Side-chain substitutions in a minibinder against a cyanobacterial protein

A tyrosine on a beta strand, with three phenylalanines nearby, marks this site on a putative restriction endonuclease domain-containing protein from Cyanophyceae. A helix and loops carrying glutamates border the aromatic patch.

Target sequence: MEGKHSTIQTELSAALNVALKPQKTARAFSELRCTFGGRSTVPDVTVFTWDRIPRDEDGAIADSFEVAPNWTIEILSPEQSQTRVTKNILHCLDNGTKLGWLIDPGERSLFAYYPQQQFAFFEDANDVLPVPDFASSFQLTLGELFGWLME

Starting minibinder, 66 residues: MSENQKKVEEYKVELPEIADIMLELLPKIAETGSDDYREAFVEAQQLFVEVRRKKREAEAKVAAEQ

The two are predicted to dock like this:
């Protein structure tokens, strides 16, 4: 795992959990295998609303997630196929995901993909990044996201 | 207008055109599940990224011309 990829994955997961877990709105997972729509994917970061987190009989988070995340996040690295990563995001959107982020640290940019056959592209440091409605309390600019690489 | 600034203006026109192709393909993917449409979408996305990179490079050259 490359340093930029690992930094963004770790910092973003932490920031999302700080913002969303205390109210039991949602939580972020790193490298979680999700199996749905006839195949598996392992996004860099996934966000599930609290009610969609599968649990064992004792209340613990289940090992198997067989439902698409509410929000899927992929971070490009030199060793990853952009084609494969993009197809994974589109698969999520076809199966109920509400938002997909494709973060490109090399270009300092982000594609946001939406379920209504829409996307947006962000390349300005001042751009406030889109989040799902349930995560409206989480605010992050593109410049803040890539600023984690400078710490 | 310098040659690099002309390139910037050309790329500014090209990016929305590529984005329109991507927007056309999304409902076709949703309706059909076709691997051909998915591949075309990824190709358009890659082209969008490439043209944006060229625009940034041209912009840097324009800045250096001050």

All structures and binding changes described here are computed predictions, not measurements. Each trial is compared with the baseline, the best design up to that point.

Trial 1 changes methionine 22 to glutamate in the binder's first helix, and the variant is predicted to bind less tightly than the start. Neither design can be placed reliably on the target, so no contacts explain the difference. Met22 stays.

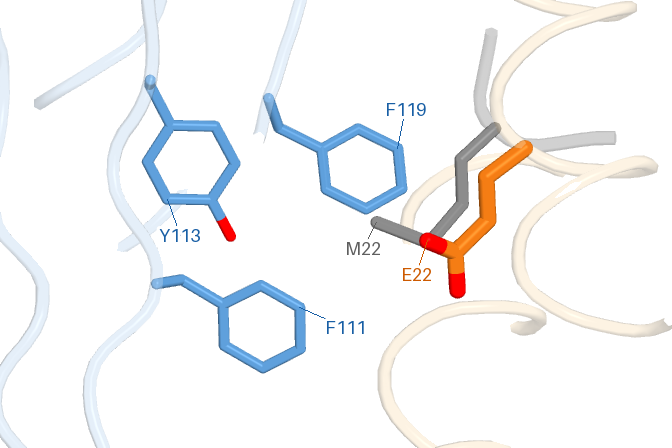
Methionine 22 to glutamate, with the old side chain gray, the new one orange, and target Phe111, Tyr113 and Phe119 blue. These views use one predicted model apiece and draw its polar contacts as dashes; the text follows the consensus of the predictions, so the two can differ.

Trial 2, valine 49 to serine in the second helix, should raise affinity greatly in silico. The binder now takes a well-defined position, with Ser49 hydrogen bonding to target Gln82. A hydroxyl may suit this polar spot better than a purely hydrophobic side chain. This variant becomes the baseline.

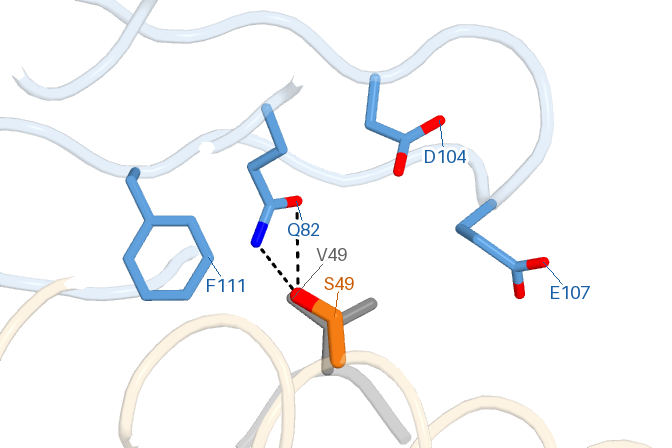
Valine 49 to serine, with target Gln82, Asp104, Glu107 and Phe111.

Trial 3 combines serine 49 to threonine with arginine 52 to lysine, and predicted engagement is much reduced. Thr49 rests against target Glu107 instead of bonding to Gln82. Lys52 keeps the salt bridge to target Glu123 but loses arginine's hydrogen bond to the Glu107 backbone. Neither substitution can be blamed alone, and both are dropped.

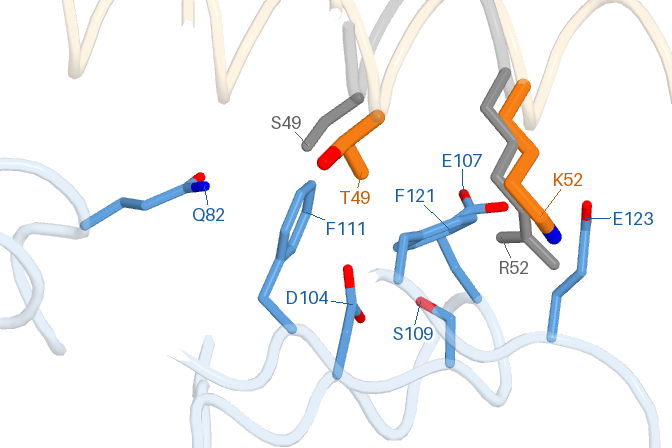
Serine 49 to threonine and arginine 52 to lysine, with target Gln82, Glu107, Phe121 and Glu123.

Trial 4 changes arginine 52 to alanine, and the modelled complex is tighter than the baseline. Ala52 still meets target Phe121 but gives up the links to Glu107 and Glu123, while binder Leu26 and Ile29 gain contact with target Leu90. The smaller side chain may let the helices settle differently. Ala52 is carried forward.

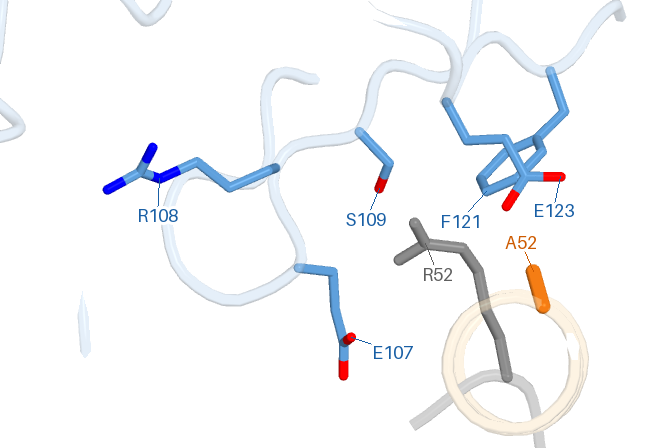
Arginine 52 to alanine, with target Glu107, Phe121 and Glu123.

Trial 5, phenylalanine 41 to histidine with glutamine 45 to arginine in the second helix, is expected to raise affinity. His41 keeps a ring against target Tyr113 and adds a hydrogen bond to it, though it leaves Thr86. Arg45 preserves glutamine's hydrogen bonds to target Gln82, Thr86 and Tyr113, and reaches Leu102 as well as Phe111. Either substitution could be responsible, and both enter the baseline.

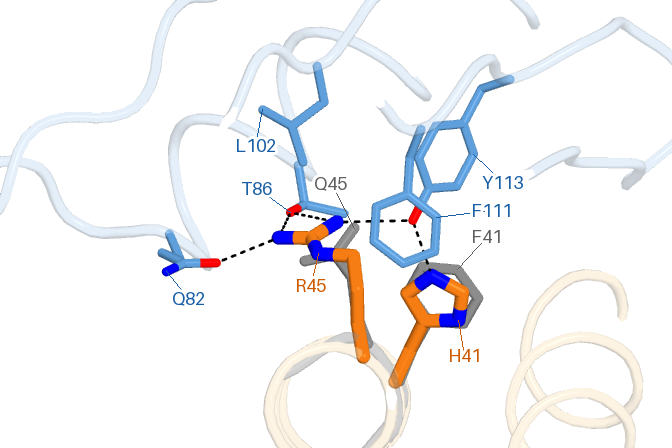
Phenylalanine 41 to histidine and glutamine 45 to arginine, with target Gln82, Thr86, Leu102, Phe111 and Tyr113.

Trial 6 changes arginine 53 to valine, and computed engagement falls sharply. Valine still touches target Glu107 but cannot pair with its charge, and binder Arg56 also loses its salt bridge there. This acidic loop probably favors positive charge nearby. Arg53 stays.

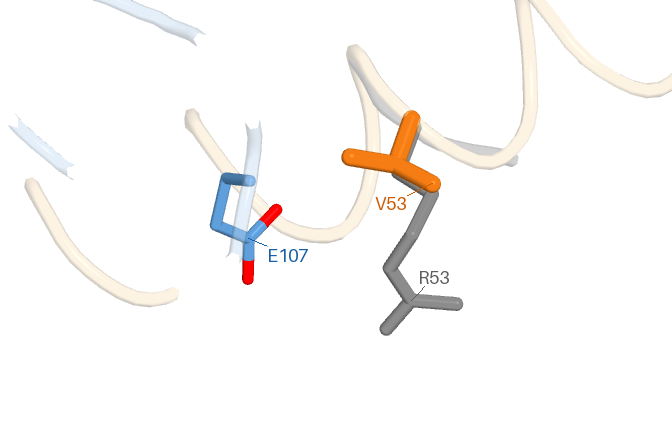
Arginine 53 to valine, with target Glu107.

Trial 7 pairs arginine 38 to leucine with arginine 53 to lysine, and the variant is predicted to bind about as tightly as the baseline. Leu38 covers target Thr83, Thr86 and Lys87 without arginine's like-charge approach to Lys87, which now pairs with binder Asp35. Lys53 remains positive but only grazes target Glu107. The substitutions may be neutral or may offset each other, and neither is kept.

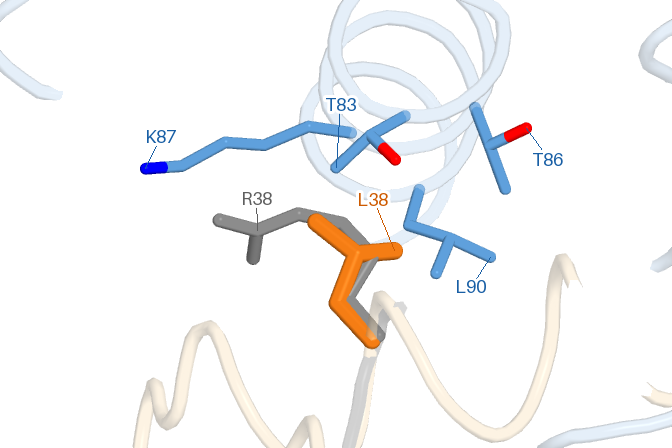
Arginine 38 to leucine, with target Thr83, Thr86, Lys87 and Leu90.

Trial 8, arginine 45 to leucine, should lower affinity in silico. Leucine lies against target Phe111 and Tyr113 but cannot make the hydrogen bonds to Gln82, Thr86 and Tyr113. Hydrophobic contact alone seems a poor replacement, and Arg45 stays.

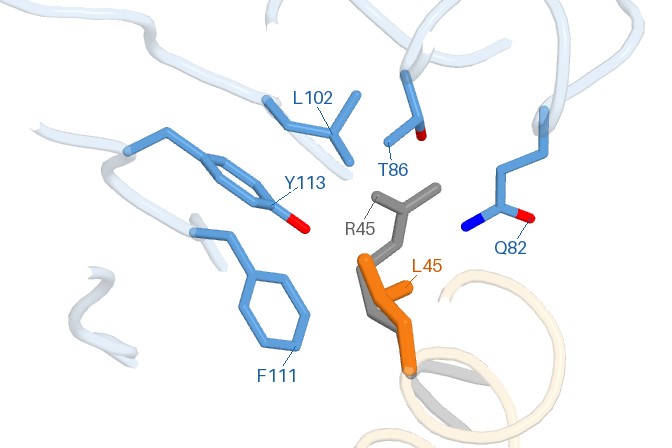
Arginine 45 to leucine, with target Gln82, Thr86, Phe111 and Tyr113.

Trial 9 changes glutamate 39 to leucine in the second helix, leaving predicted engagement comparable to the baseline. Both side chains only brush target Thr83, which may explain why removing the charge matters so little. Glu39 is retained.

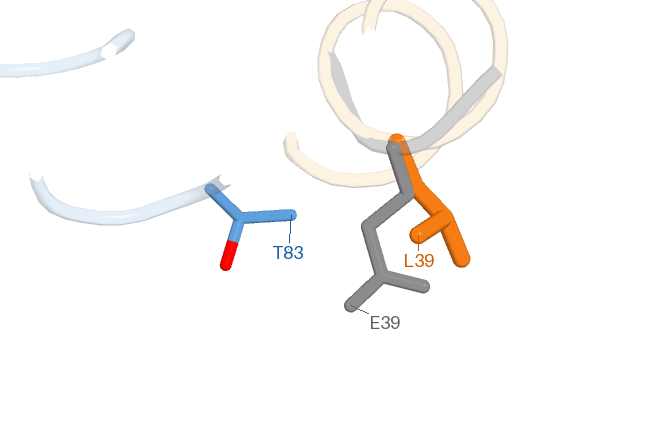
Glutamate 39 to leucine, with target Thr83.

Trial 10 combines arginine 38 to leucine with serine 49 to threonine, and the modelled complex is about as tight as the baseline. Leu38 again removes the like charge beside target Lys87. In this baseline Ser49 no longer bonds to target Gln82 and only skims Glu107 and Phe111, so threonine, which leans on Glu107, may have less to disturb than in trial 3. The individual effects are unresolved, and neither substitution is adopted.

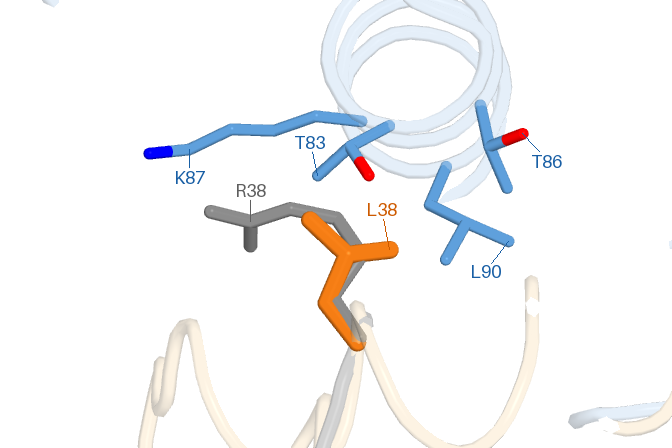
Arginine 38 to leucine in trial 10, with target Thr83, Thr86, Lys87 and Leu90.

Trial 11, valine 42 to asparagine, is expected to lower affinity. Valine sits against Gln82 and Thr86 on the target helix. Asparagine forms a hydrogen bond to target Thr86, while binder Arg45 loses its own, suggesting that the two compete for the hydroxyl. Val42 stays.

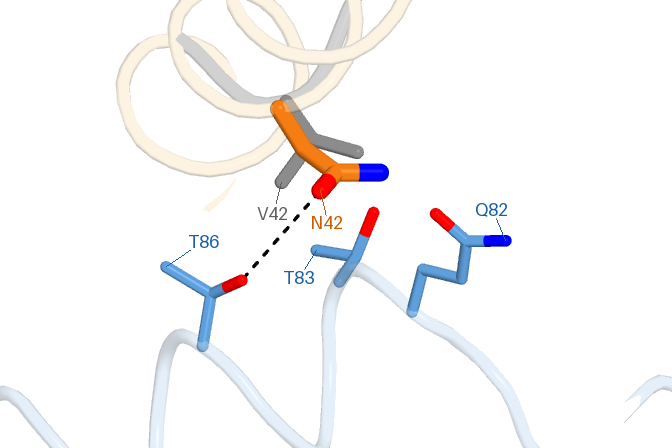
Valine 42 to asparagine, with target Gln82, Thr83 and Thr86.

Trial 12 changes leucine 26 to valine in the first helix, and predicted engagement is greatly reduced. Leu26 contacts target Leu90 and Gln117, whereas the variant has no dependable placement. Valine may be too short, or less suited to a helix, but no new contacts are available to confirm this. Leu26 is kept.

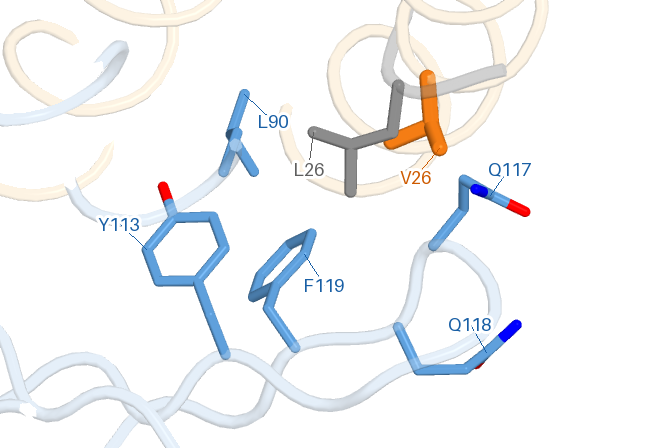
Leucine 26 to valine, laid onto the baseline pose, with target Leu90, Tyr113, Gln117 and Phe119.

Trial 13 changes arginine 45 to glutamate, and the variant is computed to bind less tightly. Glu45 keeps the hydrogen bonds to target Gln82, Thr86 and Tyr113 and the contacts with Leu102 and Phe111. However, binder Arg38 withdraws from target Thr83 and Thr86, and binder Arg56 loses its salt bridge to target Glu107. Length or charge therefore seems to matter alongside hydrogen bonding. Arg45 remains.

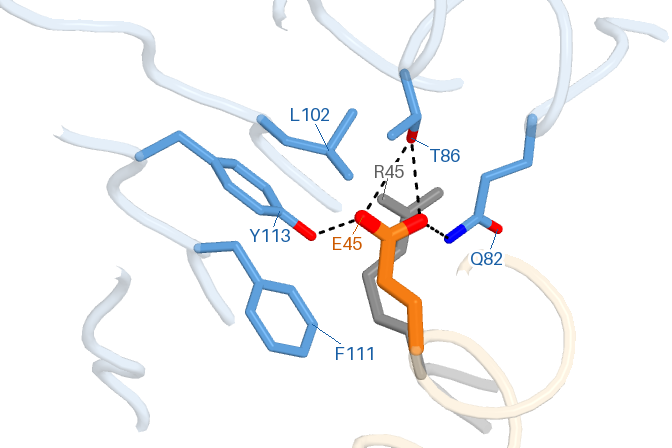
Arginine 45 to glutamate, with target Gln82, Thr86, Leu102, Phe111 and Tyr113.

Trial 14, alanine 19 to histidine in the first helix, should lower affinity greatly in silico. Ala19 lies just within reach of target Phe119, and the variant cannot be positioned with confidence. A bulky ring may not fit there, although no contacts establish this. Ala19 stays.

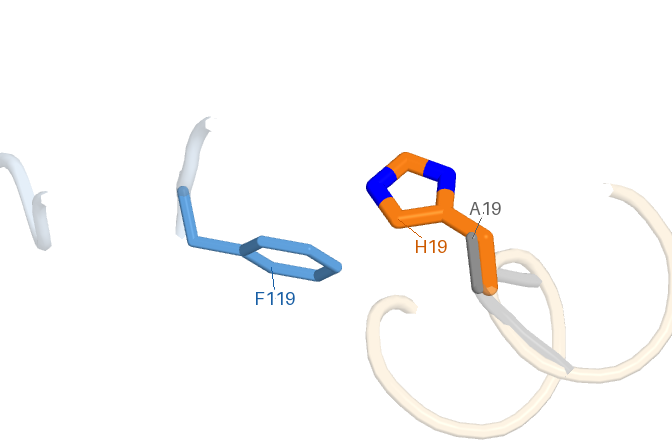
Alanine 19 to histidine, laid onto the baseline pose, with target Phe119.

Trial 15 changes glutamate 39 to aspartate, and modelled engagement is comparable to the baseline. The shorter acid, like the longer one, scarcely meets target Thr83, consistent with a peripheral position. The baseline is unchanged.

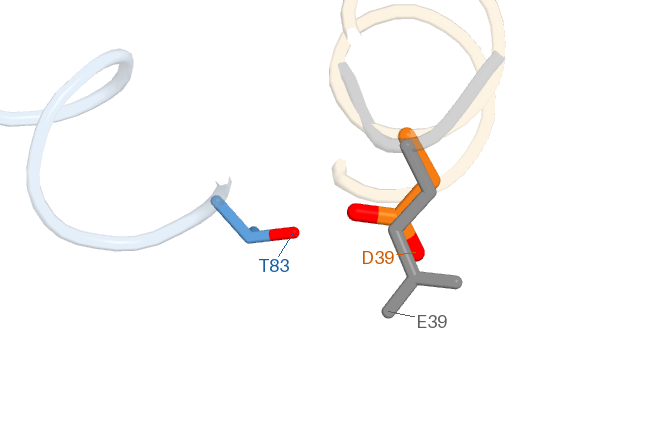
Glutamate 39 to aspartate, with target Thr83.

Trial 16 pairs alanine 19 to serine with arginine 45 to valine, and the variant is predicted to bind far less tightly. Ser19 makes fuller contact with target Phe119. Val45 retains only target Phe111, losing the hydrogen bonds. That loss plausibly contributes, as in trial 8, but serine's share is unknown. Both substitutions are dropped.

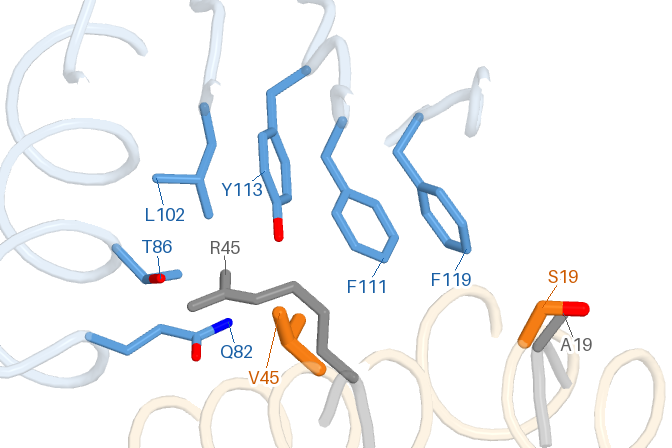
Alanine 19 to serine and arginine 45 to valine, with target Gln82, Thr86, Phe111, Tyr113 and Phe119.

The best design overall is the trial 5 variant, carrying His41, Arg45, Ser49 and Ala52. It has a confidently modelled interface and is predicted to bind far better than the start.

Final sequence: MSENQKKVEEYKVELPEIADIMLELLPKIAETGSDDYREAHVEARQLFSEVARKKREAEAKVAAEQ

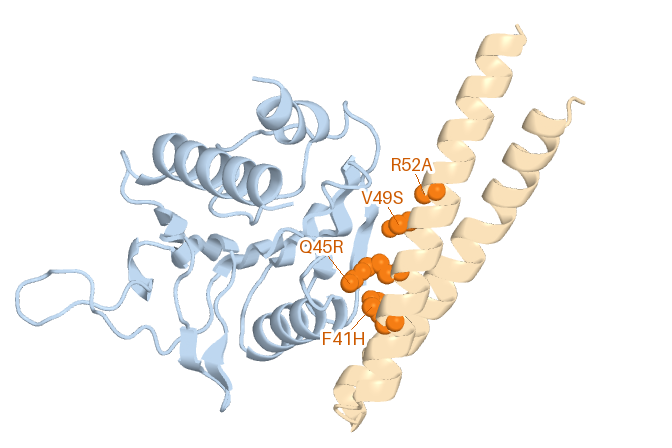
The final complex, with the target pale blue, the binder pale orange and side chains that differ from the start as orange spheres.

The predictions favor a binder centred on arginine at position 45, long enough to lie against target Leu102 and Phe111 while bonding to Gln82, Thr86 and Tyr113. Beside it, His41 also bonds to target Tyr113, though its benefit is never isolated, and position 42 prefers valine to asparagine. Farther along that helix, the predictions favor serine over valine at 49, alanine over arginine at 52, and positive charge toward the target's acidic loops, supplied by Arg53 and Arg56.

Hydrophobic contact comes from binder Met22, Leu23 and Phe48 against the target's phenylalanines, and from binder Leu26 and Ile29 against target Leu90; of these, only positions 22 and 26 are varied. Binder position 39 tolerates leucine or aspartate, and 38 may accept leucine. The predictions argue against glutamate at 22, valine at 26 or 53, a bulky ring at 19, and an aliphatic or acidic replacement for Arg45.